# Designing a nanobody against a bacterial acyl carrier protein

The target is a bacterial acyl carrier protein: MSAVDAPASRLTPPVSERVRKIIASVIEVEIERVTDDAYLGVDLGADVLDQVELEVEIEDEFDVRFADDEFEIKRQTRVCDVIAQVQRKLAEGR

The starting nanobody, numbered sequentially along its chain: DVQLVESGGGLVQPGGSLRLSCAASESIAGIYKLAWYRQGPGEQRELVAVILNDYTKGYADSVKGRFTISRDNAKNMVYLLMSNLRPEDTAVYYCNRPHYGPWGQGTQVTVSS

Predicted starting complex, target first:
């Protein structure tokens, strides 16, 4: 029995980090700009197409499926709001 | 399941225009996101345009100002109006819901110079 719990946690980045990387990649901004309080639209420059791609990439990364109107990305959506939606979905047992 | 069937492709000269159509087998009024994708020779399929149920639209940078997506919920149709076409727009175009399969056969657009 290896120390799977601890090493697996260290080898698998936290949900928040994985979401931030996806946001940075989809919107094409430096990861350092993807702070918890940053707005996807006005701060990071995400447009509607980015928002759709973000949902798809998150679904692929976490092997989850949001209902059509379940994943909310609006003018005032922050990075922390996206992270919270993903965490909530994972807590539901997917 | 909603089936989406693409049509309206063809051969067009650079600078020309085409209107692609996407016919749905069932009502699209309840479908929140509808999109056009394209796949050029030897390329991966890419998202070109999206339209939401509130008619908000999004476009890839490569087609902004030249392409217009629209939806007619009463007719169960999605459209892509393509203007000022370029050789690099040559591709098979697909209409689908983001992150859903299966894909239709698509409609070929060829912009020949």

Every structure and binding effect described here comes from computation rather than measurement.

## 1. R97K

Is the R97K mutant predicted to be a stronger binder than the starting design, or a weaker one? Neither; the two are about equivalent, and the starting design remains the incumbent, the best so far. Arg97, in the binder's CDR3 loop, forms a salt bridge with target Asp68. Lysine keeps the charge but makes no steady contact, so this bridge seems dispensable.

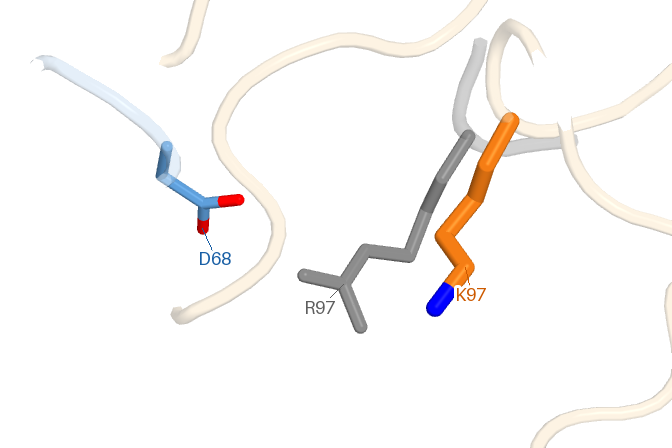
R97K beside target Asp68, with the old side chain gray, the new one orange and the target blue. Each close-up shows one of several predicted models, with close polar atoms joined by dashes; only those that persist from model to model count as bonds in the text.

## 2. T56S and K57A

Do T56S and K57A together favour or disfavour binding? They are predicted to favour it, and this mutant becomes the incumbent. In CDR2, Thr56 rests against target Val48, whereas the smaller serine only grazes it. Position 57 brushes Val48 as either lysine or alanine. These contacts do not explain the gain, and neither substitution can be credited alone.

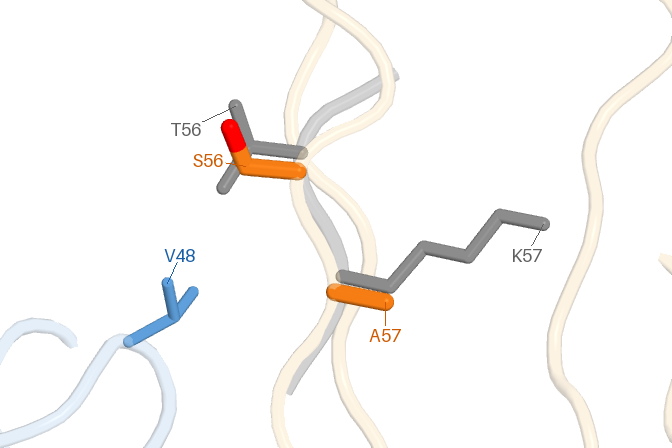
T56S and K57A with target Val48.

## 3. H99N

Weaker or stronger: the binder with H99N? Neither, by prediction, so histidine stays. His99 in CDR3 lies against target Val56, Glu59 and Arg65 and hydrogen-bonds to Glu59, Asp60 and Arg65. Asparagine loses Arg65 and the packing on Glu59, but keeps Val56 and the bonds to both acids, which may be what matters most.

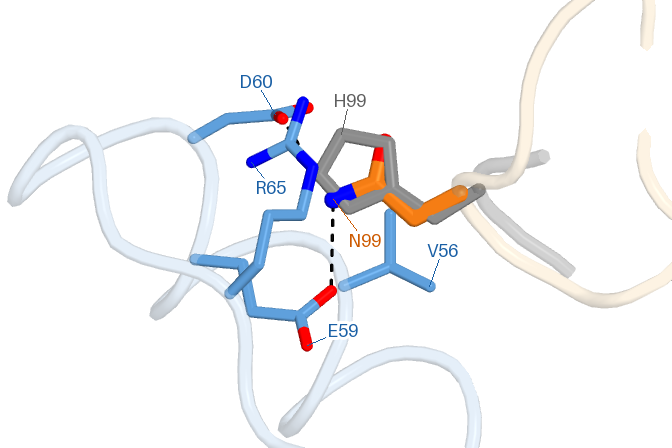
H99N with target Val56, Glu59, Asp60 and Arg65.

## 4. K33L and Y59F

Do K33L and Y59F reduce the binder's predicted affinity? Yes, greatly, and the mutant cannot be placed reliably on the target. Lys33 in CDR1 lies across target Val52 and forms a salt bridge with Glu55, while Tyr59 in CDR2 only skims target Leu49. Losing the lysine's charge is the likelier cause, though the pair is not separated.

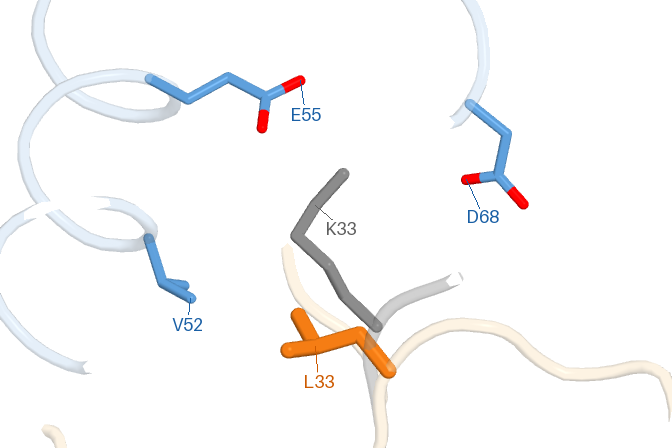
K33L with target Val52, Glu55 and Asp68.

## 5. Y59R

Which better describes the Y59R mutant, stronger than the incumbent or weaker? Weaker, in the prediction. Tyrosine and arginine both make only glancing contact with target Leu49, so the contacts offer no clear cause. Extra positive charge is evidently no automatic benefit, even against an acidic target.

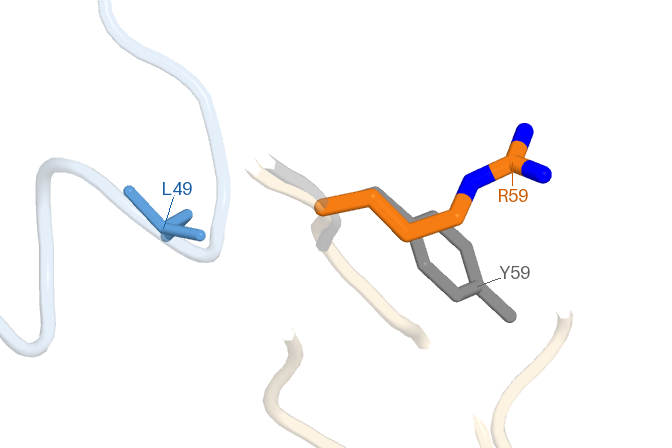
Y59R with target Leu49.

## 6. Y32S and L52H

Does combining Y32S and L52H help or hinder binding? It is predicted to hinder it. Serine at CDR1 position 32 keeps the backbone hydrogen bond to target Asp68 and swaps tyrosine's packing there for another hydrogen bond. In CDR2, Leu52 sits against target Val48, but the more polar histidine leaves it and just reaches Asp69. The binder's Arg97 also loses its salt bridge. The added bond may not repay the lost packing.

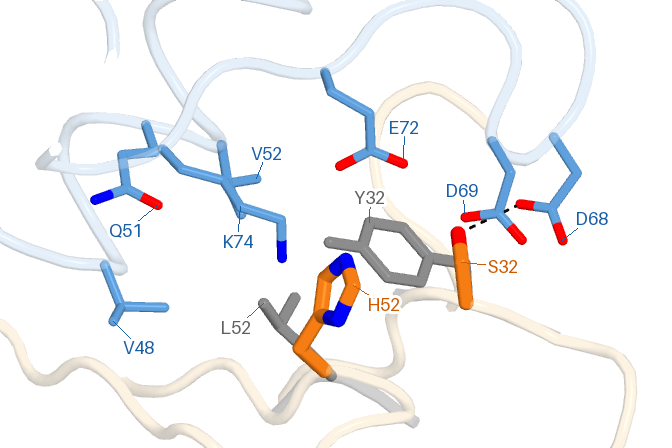
Y32S and L52H with target residues including Val48, Asp68 and Asp69.

## 7. Y32F and L52P

Weaker or stronger: the binder with Y32F and L52P? Far weaker, as modelled, with no trustworthy bound arrangement. Phenylalanine removes only a hydroxyl from the ring that meets target Asp68. Proline replaces the leucine covering target Val48 and constrains the CDR2 backbone, making it the more plausible, though unproven, culprit.

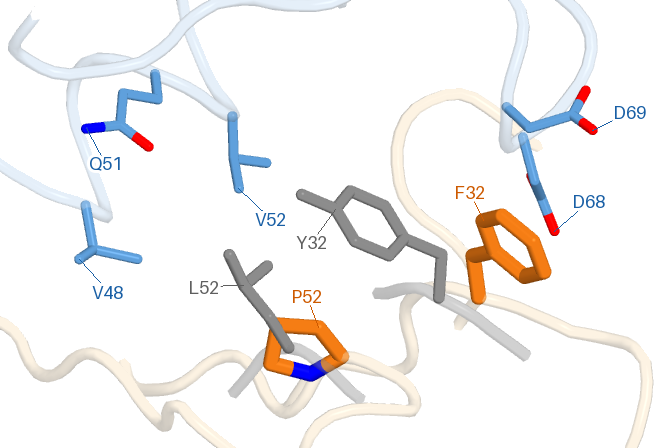
Y32F and L52P with target residues including Val48, Val52 and Asp68.

## 8. L52F and Y59H

Do L52F and Y59H lower affinity? No, the predicted affinity is about level, and the incumbent stays. Phenylalanine covers target Val48 as leucine does, and histidine grazes target Leu49 as tyrosine does. Elsewhere, binder Tyr32 loses its backbone bond to Asp68, binder Val50 leaves Val48 and Leu49, and binder Asp61 nears the like-charged target Asp47. Position 52 seems to accept another hydrophobic side chain.

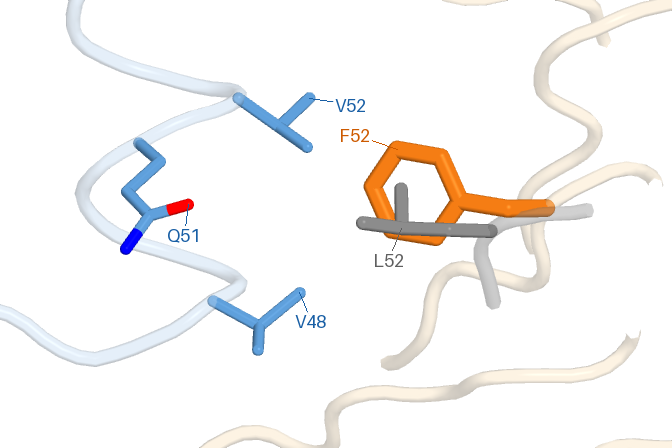
L52F with target Val48, Gln51 and Val52.

## 9. Y32R and G58P

Is the mutant with Y32R and G58P a stronger binder or a weaker one? A much weaker one by prediction, and its position on the target is uncertain. Arginine might seem a good partner for target Asp68, but it replaces a ring that packs there. Gly58 in CDR2 lightly touches target Val48 and Leu49, and proline may distort the backbone at that spot. Either substitution could be responsible.

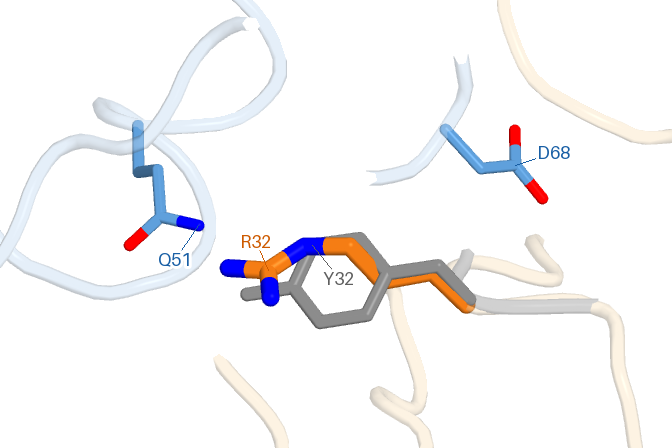
Y32R, laid onto the earlier design's pose, with target Gln51 and Asp68.

## 10. P98V and H99L

Do P98V and H99L favour or disfavour binding? They are computed to disfavour it. Valine at CDR3 position 98 rests on target Val52 just as proline does. Leucine at 99 still meets target Val56 and Glu59, but its side chain cannot form histidine's hydrogen bonds, and binder Arg97 loses its bridge too. Since asparagine is tolerated at 99, the missing polar group is a reasonable suspect.

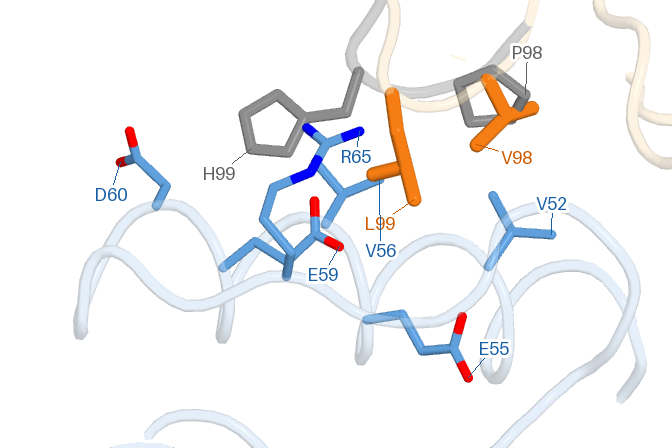
P98V and H99L with target residues including Val52, Val56, Glu59 and Asp60.

## 11. I31V and R97P

Weaker or stronger: the binder with I31V and R97P? The prediction is weaker. CDR1 position 31 hardly reaches target Asp68 before or after, while proline at 97 gives up the salt bridge to it. Lysine loses that bridge without penalty, so the cost may lie in the missing charge, a stiffer CDR3 or I31V.

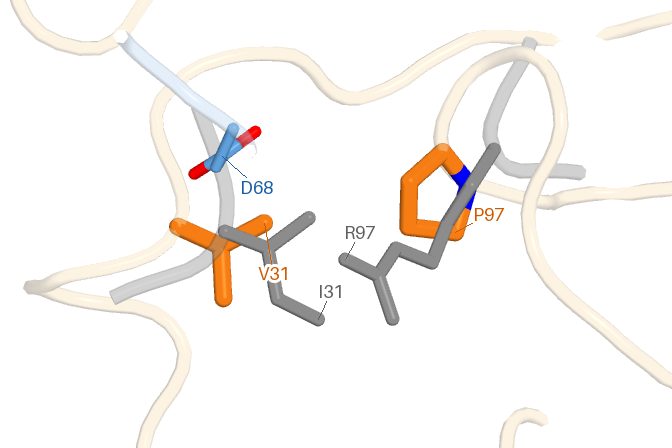
I31V and R97P with target Asp68.

## 12. Y32H and P98V

Do Y32H and P98V reduce affinity? No, they are predicted to raise it, and both pass into the new incumbent. His32 keeps the backbone bond to target Asp68 without tyrosine's packing, Val98 keeps the contact with target Val52, and binder Arg97 loses its bridge. The contacts do not account for the improvement or show which substitution supplies it. P98V's presence here does strengthen the suspicion against H99L in mutant 10.

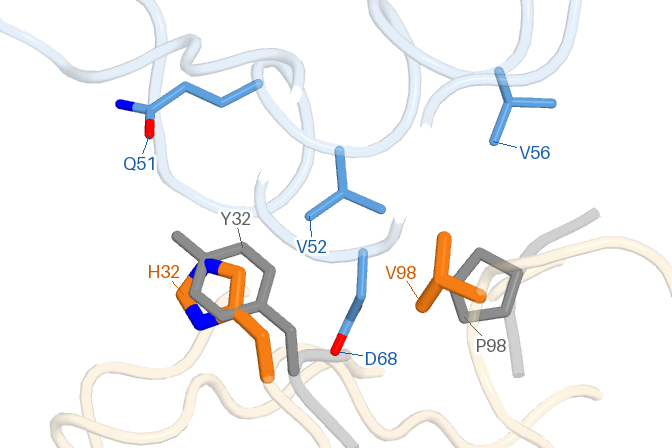
Y32H and P98V with target Gln51, Val52, Val56 and Asp68.

## 13. V50W and A57L

Which describes the mutant with V50W and A57L, stronger or weaker? Far weaker, as computed, with no dependable binding geometry. Val50 in CDR2 nestles against target Val48, Leu49 and Val52, and Ala57 skims Val48. Both replacements are hydrophobic but larger, so crowding is a likely explanation, especially from tryptophan.

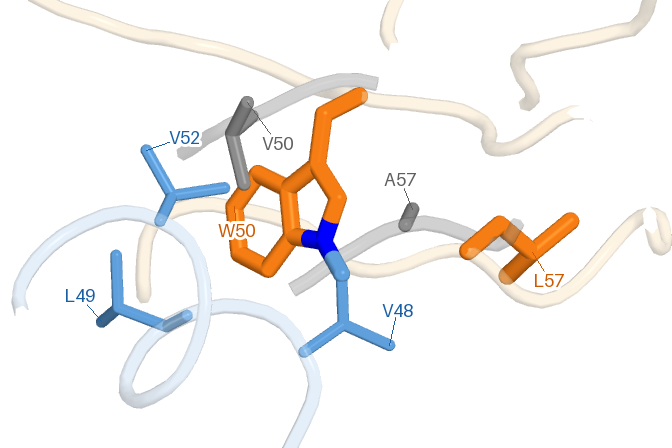
V50W and A57L with target Val48, Leu49 and Val52.

## 14. R97N

Does R97N favour or disfavour binding? It disfavours predicted binding. Neither Arg97 in this incumbent nor asparagine holds a steady target contact. However, binder Lys33 loses a salt bridge it now makes with target Asp68, while binder His99 gains packing on target Glu55. Given the lysine and proline results, a long, positive side chain at 97 may help indirectly.

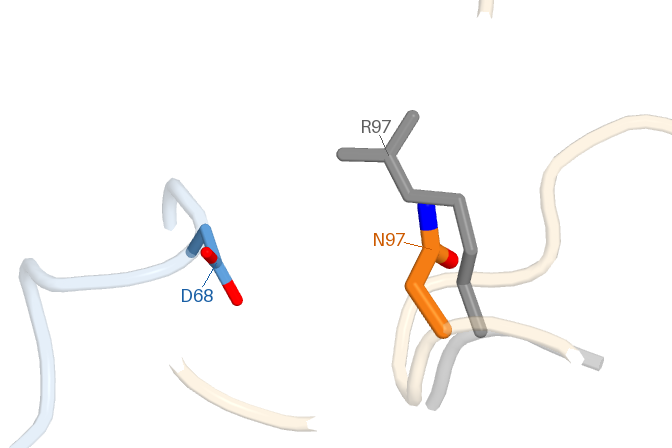
R97N with target Asp68.

## 15. G30T

Weaker or stronger: the binder with G30T? Neither in the prediction, and glycine stays. This CDR1 position barely reaches target Asp68 with either residue, so a small side chain here probably has little to gain or disturb.

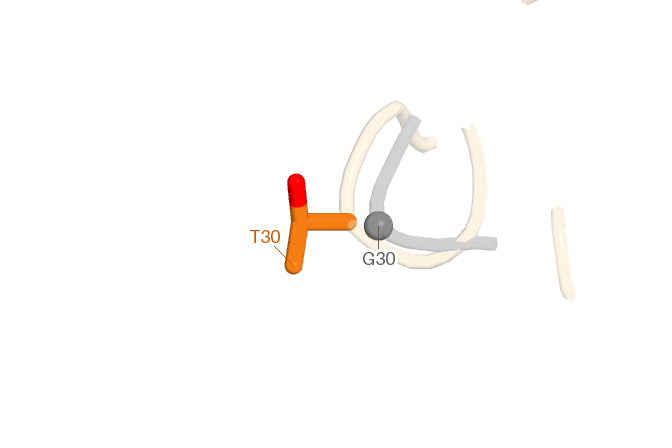
G30T, with no target residue close enough to draw.

## 16. N53S

Does N53S reduce affinity? No, it raises the predicted affinity, and this mutant becomes the incumbent. Neither asparagine nor serine at this CDR2 position keeps a steady hold on the target, so contacts do not explain the gain. Serine might better suit the shape of the loop that carries Leu52.

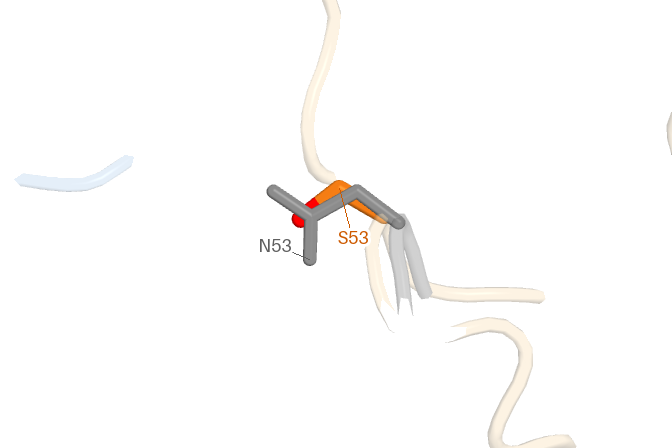
N53S, with no target residue near enough to show.

## 17. G30Q and K33Y

Is the mutant with G30Q and K33Y stronger or weaker than the incumbent? It is predicted to be much weaker. Position 30 still only brushes target Asp68. Lys33 lies on target Val52, forms salt bridges with Glu55 and Asp68, and hydrogen-bonds to the Asp68 backbone. Tyrosine packs on Val52 and Glu55 and hydrogen-bonds to Glu55, but forms neither bridge. Binder His32 also loses its packing on target Asp69. The missing charge probably matters most, although G30Q may contribute.

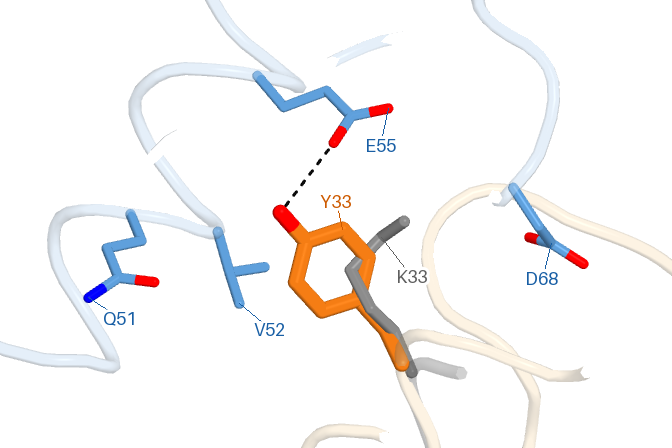
K33Y with target Gln51, Val52, Glu55 and Asp68.

## 18. A57T and H99N

Do A57T and H99N help or hinder binding? They hinder it, by prediction. Threonine grazes target Val48 as alanine does. Asn99 keeps target Val56 and the bond to Glu59, but loses packing on Glu59 and Arg65 and, unlike in mutant 3, the bond to Asp60. That bond may be the difference, but A57T and the changed background cannot be ruled out.

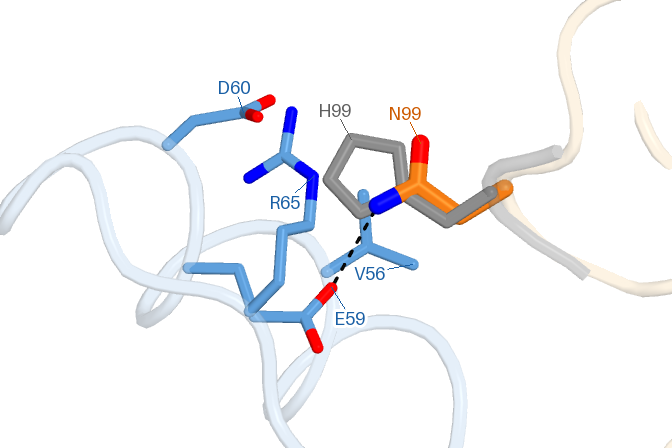
H99N with target Val56, Glu59, Asp60 and Arg65.

## 19. K33R

Weaker or stronger: the binder with K33R? Weaker, as modelled. Arginine keeps the contact with target Val52 and the bridge to Glu55, and adds packing on Glu55. Yet it loses both links to Asp68, and binder His32 slips off target Asp69. Charge alone appears insufficient: lysine's slimmer tip may fit between the two acids better.

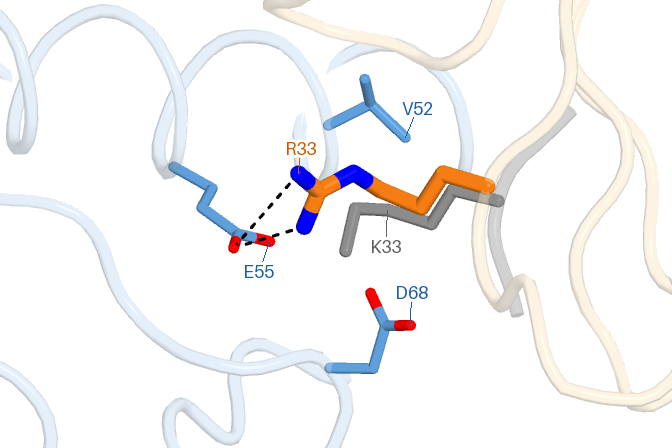
K33R with target Val52, Glu55 and Asp68.

## What the predictions favour

The best design is mutant 16, carrying Y32H, N53S, T56S, K57A and P98V. It is predicted to bind far better than the starting nanobody, with moderate confidence in the modelled interface.

Its sequence is: DVQLVESGGGLVQPGGSLRLSCAASESIAGIHKLAWYRQGPGEQRELVAVILSDYSAGYADSVKGRFTISRDNAKNMVYLLMSNLRPEDTAVYYCNRVHYGPWGQGTQVTVSS

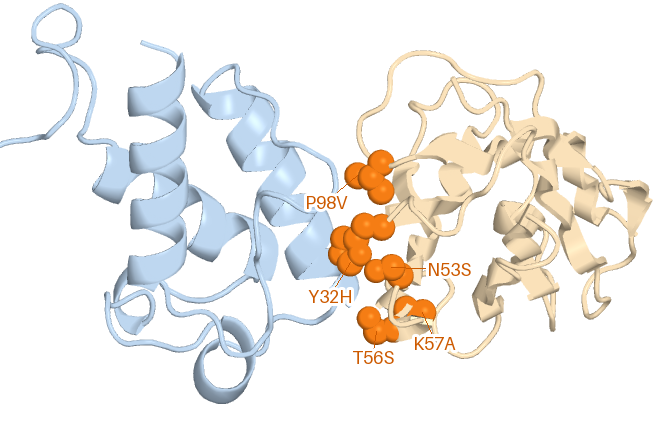
The final complex, with the target pale blue, the binder pale orange and the side chains that differ from the start as orange spheres.

The predictions favour hydrophobic side chains over the target's helical patch of Val48, Leu49 and Val52. Binder Leu47, Val50, Leu52 and Val98 provide them, and phenylalanine appears acceptable at 52.

Around that patch, the target's acids call for well-placed partners. Binder position 33 prefers lysine, which bridges Glu55 and Asp68; every mutant replacing it fares worse. Position 99 suits a polar residue, most dependably histidine, that rests on Val56 and bonds to Glu59 and Asp60. Binder His32 meets Asp68 and Asp69, and framework Lys64 pairs with target Asp47. Arginine or lysine is favoured at binder position 97 even without a steady contact, and the best design has small residues at 53, 56 and 57.

The predictions argue against asparagine at binder position 97 and arginine at 33 or 59. More tentatively, since these come from paired substitutions, they discourage proline at 52, 58 or 97, great bulk at 50, a polar residue at 52 and a purely hydrophobic one at 99.